Designing a minibinder against a bacterial universal stress protein

The target was a bacterial universal stress protein.

Target sequence: MKDIKTILFALDISDGAEYVFEYAAAMANAFCAQIAVIHVIHRQTDLREYYVPEMSFEETDRQIDEAAVKMTNDFCERHRKDFHDIKGFTEVGVPHEKIVEKAIEINASMIVMGTHGRQGFEHFIFGSTAEGVVKNAPCPVLTIRPQKAE

Starting binder sequence: NPPPTLVSGKIRFPGTEVILYEKVKNEKELKEFLELFFKVVKITLDKTGLPQDVEVLGKKYKFSN

A model of the two together, with the target as the first chain:
Amino acid sequence: MKDIKTILFALDISDGAEYVFEYAAAMANAFCAQIAVIHVIHRQTDLREYYVPEMSFEETDRQIDEAAVKMTNDFCERHRKDFHDIKGFTEVGVPHEKIVEKAIEINASMIVMGTHGRQGFEHFIFGSTAEGVVKNAPCPVLTIRPQKAE
Amino acid sequence: NPPPTLVSGKIRFPGTEVILYEKVKNEKELKEFLELFFKVVKITLDKTGLPQDVEVLGKKYKFSN
């Protein structure tokens, strides 16, 4: 039997995150494993640099980073009663690269992540990220795809 | 030495699809992957040995289609 000691949960700050986390939590309970949480800020160029070039990107990025750190920490605090050693990480970069890098760094036994939001399979929130993680991960990857019942 | 093979186990039920992925190098690792998958997915059999119910990490569903 594979020894599962640390589960890395890839947090998408969206309405579906708690649903996906239920699977990470259940896995952690089944193996008495610790949970680490990672959220990756993926900076993308958009048309707004075109209109506000001189200052806004550094200040906006700092505000985004601060908000992401707070949201990640708040997520962890909501679950600390059940997982007292839960740790949150916020990284900037390409999501699948940073998730895989963190898994290697902490010697994660498993990665848990969603592939879609709670709105169903027609919304591909993490499709390319999940593919990159699956291809490159140093450990098993559990993916959760919420679907609307039809 | 052959390169690792990506294997997966998938279970689809109302409201969710769950897939476990791993790159495995040999039969020992494949066996370990299957053991892990069936820890995630618990299948209850009927009297004839056919699947009746499935449990995914404590959530129970009828095996119905």

All structures and binding effects described here are model predictions, and experiments might show something different.

The L20P edit was predicted to weaken binding greatly relative to the starting design. Leu20, in the binder's second strand, had rested against target Leu142, but with proline no reliable bound arrangement emerged. Proline lacks a backbone amide hydrogen and fits poorly in strands, so it probably distorted the segment that paired with the target.

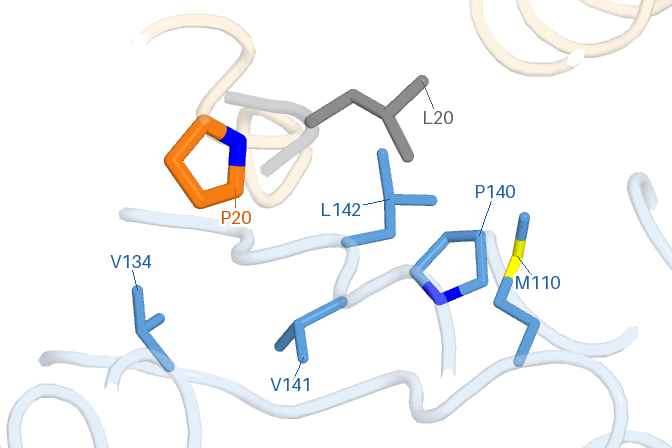
L20P, overlaid on the earlier design's pose near target Pro140, Val141 and Leu142, with the old side chain in gray, the new one in orange and target residues in blue. Throughout, dashed lines are the polar contacts of just the one model drawn; the text counts only contacts that most of the models share.

L36T was computed to be unfavorable. Leu36, in the binder's helix, had lain against target Lys2, Phe31, Met110 and Pro140, whereas threonine only grazed target Met1. Binder Glu35 also lost its hydrogen bond to the Met1 backbone. A small, polar side chain apparently could not fill this largely hydrophobic site.

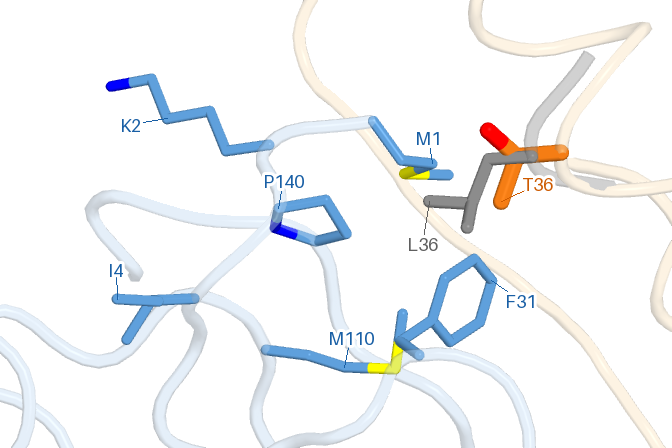
L36T beside target Met1, Lys2, Phe31, Met110 and Pro140.

Predicted affinity was essentially unchanged by Y21F, in the second strand. Like tyrosine, phenylalanine contacted target Val134 and Thr143 and kept the backbone hydrogen bond with target Val141. The hydroxyl group therefore appeared dispensable.

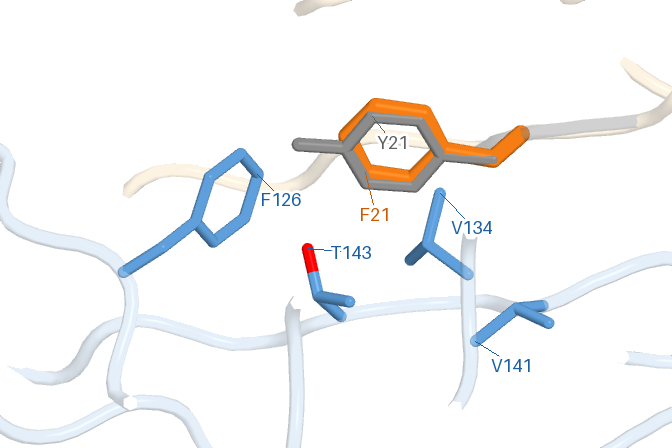
Y21F with target Phe126, Val134, Val141 and Thr143.

The helix edit K39A was computed to be roughly neutral. Lys39 had leaned on target Phe31, and alanine touched target Met1 instead. Neither the long side chain nor its charge seemed necessary, and the starting design remained the current lead.

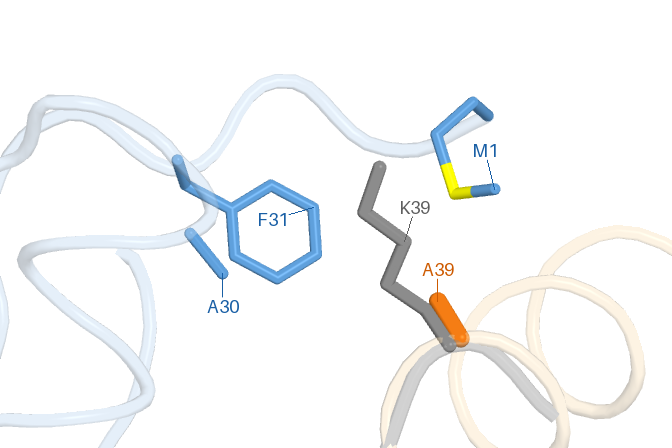
K39A near target Met1, Ala30 and Phe31.

With E17T, predicted affinity was much lower. This second-strand position kept its backbone hydrogen bond with target Arg145, while binder Phe13 and Tyr21 gained contacts with target Tyr23 and Phe126, respectively. These contacts did not explain the decline, although removing a negative charge beside an arginine may have contributed.

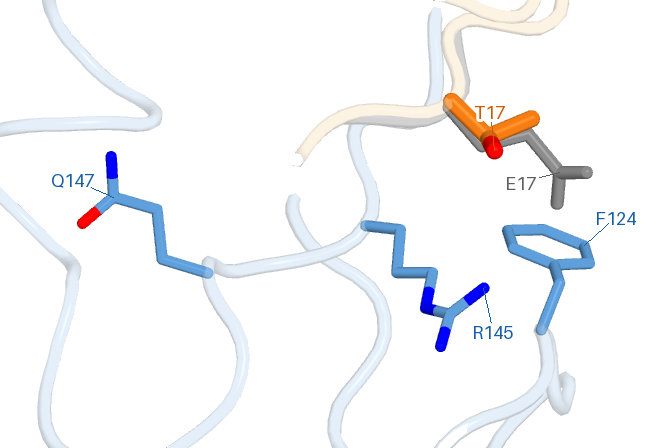
E17T near target Phe124, Arg145 and Gln147.

L20M was predicted to strengthen binding greatly, and this design became the current lead. Methionine kept leucine's contact with target Leu142 and also reached target Pro140. Elsewhere, Ile43 in the binder's helix settled against target Ala26, Met27 and Ala30, while binder Val56 and Leu57 left target Tyr23, and Leu57 also left Ala26. The longer, more flexible side chain may have let the binder's helix sit more snugly on the target.

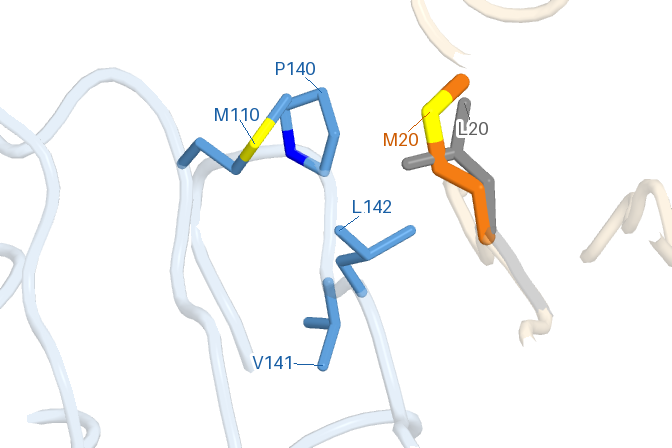
L20M with target Met110, Pro140, Val141 and Leu142.

Against this new lead, the second-strand edit I19V was computed to be strongly unfavorable. Valine preserved the hydrogen bonds that Ile19 had made with target Thr143, so the local contacts offered no explanation. However, binder Met20 lost target Pro140, and binder Leu57 replaced Ile43 against target Ala26 and Met27. This suggested a partial return to the starting arrangement.

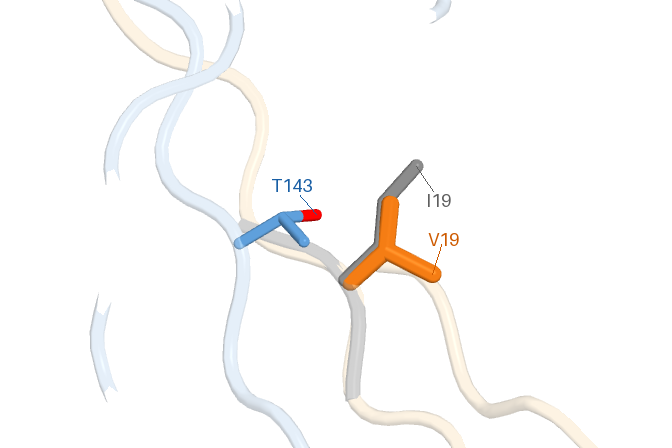
I19V next to target Thr143.

Predicted affinity was also far lower with E32D. This helix residue was peripheral, brushing target Lys2 as glutamate and target Met1 as aspartate. Again, binder Met20 lost target Pro140, and binder Ile43 gave way to Leu57 at target Ala26 and Met27. Aspartate is less suited to helices than glutamate, so the effect may have arisen within the binder.

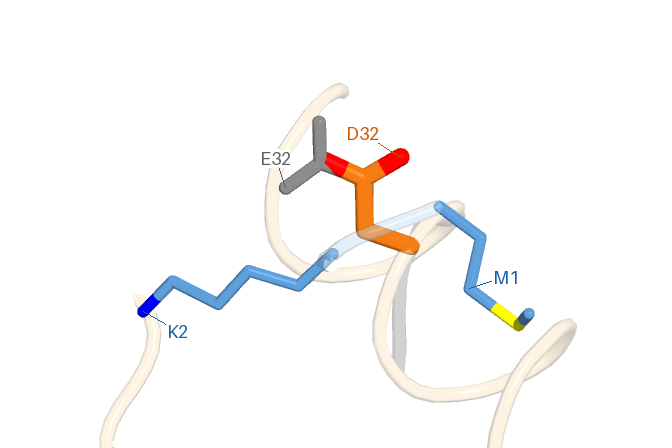
E32D near target Met1 and Lys2.

E17R was predicted to weaken binding severely. In the current lead, Glu17 lay along target Arg145 and Gln147 and shared a backbone hydrogen bond with Arg145. With arginine, the binder could not be placed with confidence. Repulsion from Arg145 was a plausible cause, and together with the threonine result this suggested a preference for a negative charge here.

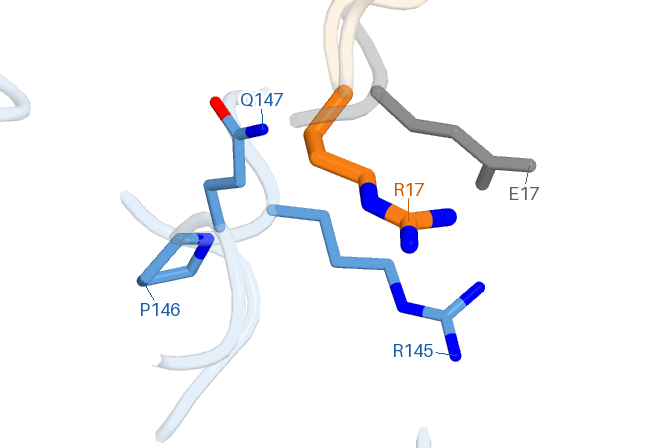
E17R with target Arg145, Pro146 and Gln147.

K23W, in the second strand, was computed to be highly unfavorable. Lys23 had contacted target Lys135 and hydrogen-bonded to its backbone. Tryptophan kept both interactions and added a hydrogen bond to the backbone of target Val134. Yet binder Ile43 lost target Ala26, Met27 and Ala30 as binder Leu57 moved in, suggesting that accommodating the large indole ring shifted the binder.

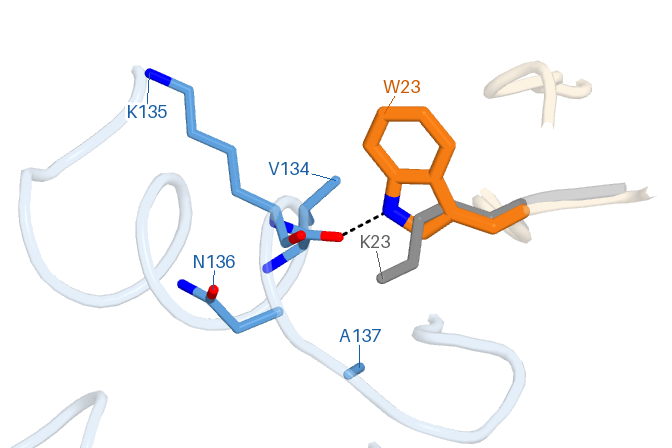
K23W beside target Val134, Lys135 and Asn136.

K23Y left predicted affinity about the same and was not carried forward. Tyrosine stayed against target Lys135 without the hydrogen bond, and contacts elsewhere held. Neither that bond nor the positive charge seemed essential, and an aromatic ring smaller than tryptophan's was tolerated.

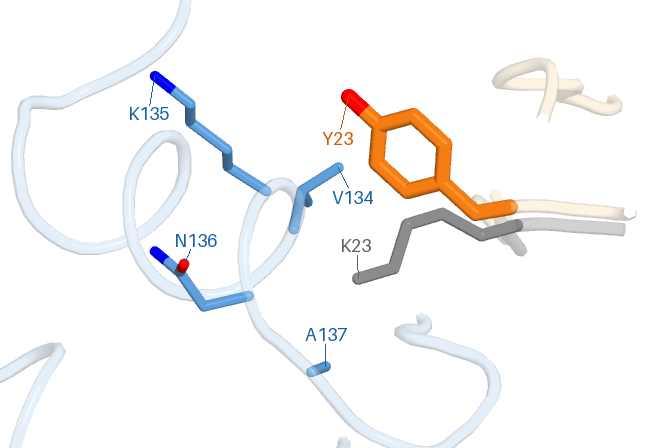
K23Y beside target Val134, Lys135 and Asn136.

The I19L design had much lower predicted affinity than the current lead. Leucine kept the backbone pairing with target Thr143 but lost an additional hydrogen bond to that residue. Binder Met20 again lost target Pro140, and binder Ile43 left target Ala26 and Met27. Since valine had kept the additional bond and also fared poorly, isoleucine's particular shape was the likelier requirement.

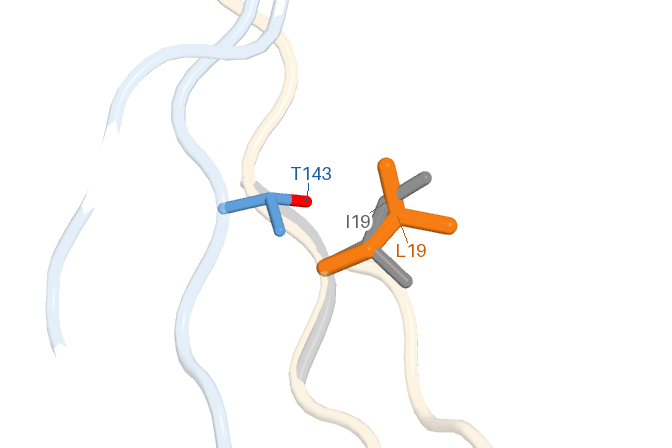
I19L next to target Thr143.

E22D, also in the second strand, was predicted to weaken binding substantially. Aspartate still touched target Pro140 but lost glutamate's salt bridge with target Lys2, presumably because its shorter side chain could not reach. Binder Met20 also moved from target Pro140 to Met110, and binder Ile43 withdrew from target Ala26 and Met27. Keeping the charge alone did not appear sufficient.

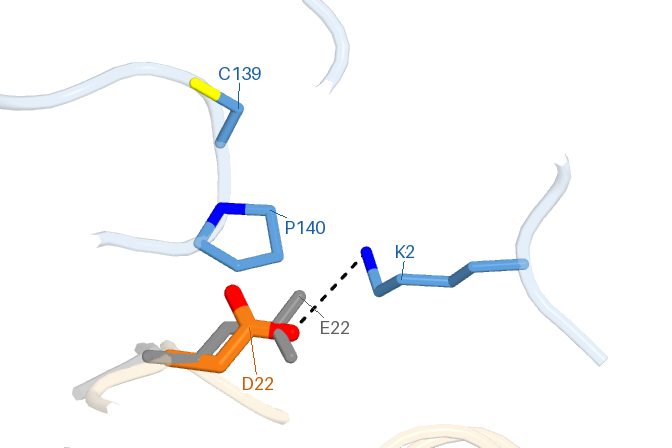
E22D with target Lys2, Cys139 and Pro140.

T16D was computed to be very unfavorable. Thr16, in the second strand, had touched and hydrogen-bonded to target Tyr19, and aspartate extended both kinds of interaction to target Tyr23. Meanwhile, binder Val18, Met20 and Ile43 lost target Ile144, Pro140 and Ala26, respectively. The added polar interaction probably did not repay the lost hydrophobic contact or the cost of partly burying a charge.

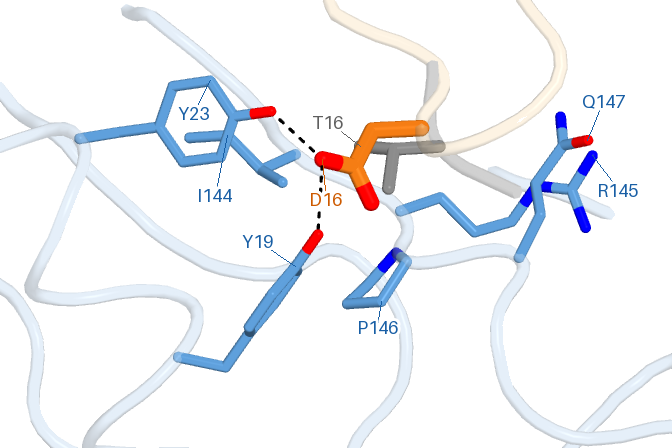
T16D near target Tyr19, Tyr23 and Ile144.

The helix edit I43T made little difference to predicted affinity and was not retained. Threonine kept isoleucine's contacts with target Ala26, Met27 and Ala30 but not Phe31, while binder Val40 gained target Leu142. The position of the helix may thus have mattered more than having isoleucine itself here.

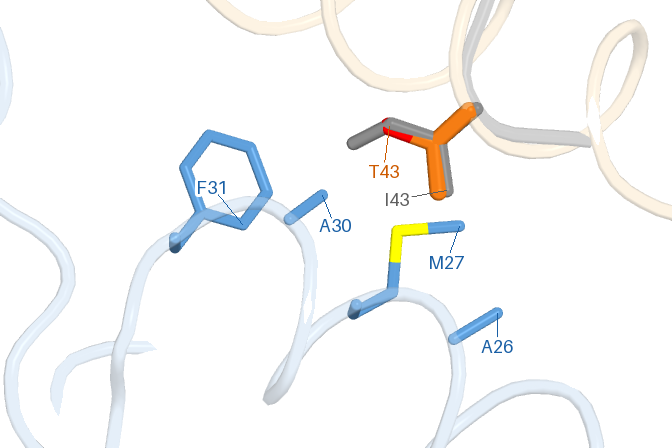
I43T against target Ala26, Met27, Ala30 and Phe31.

Predicted affinity was higher with L50E, which was added to L20M in the current lead. Neither leucine nor glutamate at this loop position made a persistent contact with the target. Elsewhere, binder Phe13 gained contact with target Tyr23, and binder Thr44 lost it. The benefit was presumably indirect, perhaps because a charged residue suited the loop better, but the contacts did not establish a cause.

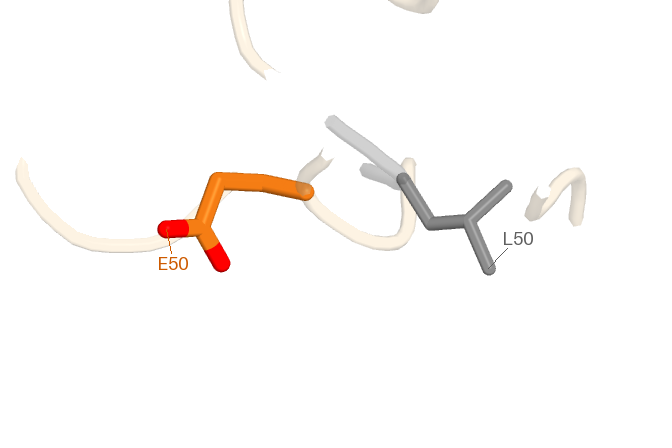
L50E, with no target residue close enough to be drawn.

Y21L was predicted to weaken binding sharply. In the current lead, Tyr21 lay against target Phe126, Val134 and Thr143 and formed a backbone hydrogen bond with target Val141. Leucine yielded no dependable model of the complex. Because phenylalanine had been tolerated earlier, this site appeared to need a broad aromatic ring, with hydrophobicity alone being insufficient.

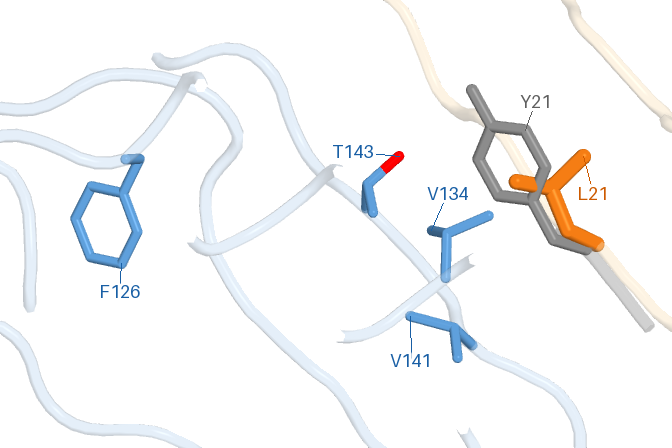
Y21L with target Phe126, Val134, Val141 and Thr143.

The best design overall was L20M/L50E. Its predicted affinity was much higher than that of the starting design, and its interface was modelled with confidence. In this model, binder Glu17 formed a salt bridge with target Arg145, and binder Met20 kept its contact with target Leu142 but no longer reached Pro140.

Final binder sequence: NPPPTLVSGKIRFPGTEVIMYEKVKNEKELKEFLELFFKVVKITLDKTGEPQDVEVLGKKYKFSN

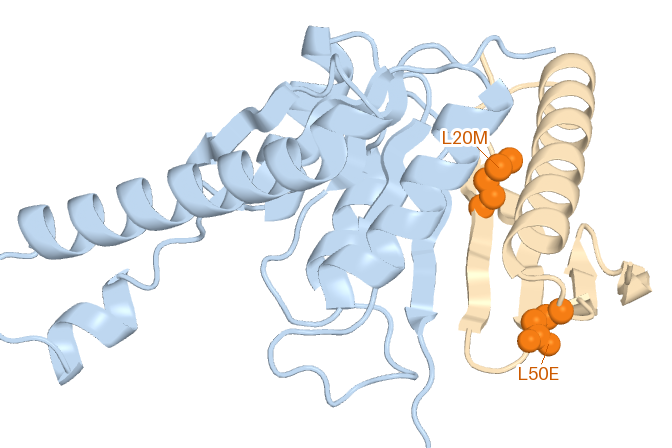
The whole L20M/L50E complex, with the target in pale blue, the binder in pale orange and the changed side chains as orange spheres.

Overall, the predictions favored a binder strand paired with target Val141, Thr143 and Arg145 through the backbones of Tyr21, Ile19 and Glu17. Along that strand, they favored threonine at 16 beside target Tyr19, isoleucine at 19, methionine at 20 over target Leu142, and an aromatic ring at 21 against target Phe126, Val134 and Thr143. Glutamate was preferred at 17 and 22, opposite target Arg145 and Lys2.

In the binder's helix, the predictions favored a bulky hydrophobic residue at 36 against target Phe31, Met110 and Pro140, with residue 43 seated on target Ala26, Met27 and Ala30. Glutamate was preferred at binder positions 32 and 50, despite little or no target contact, while 39 and 43 tolerated smaller side chains. The predictions disfavored proline in the pairing strand, a positive charge at 17, tryptophan at 23, aspartate at 16, 22 or 32, and even conservative replacements that drew the binder's helix away from target Ala26 and Met27.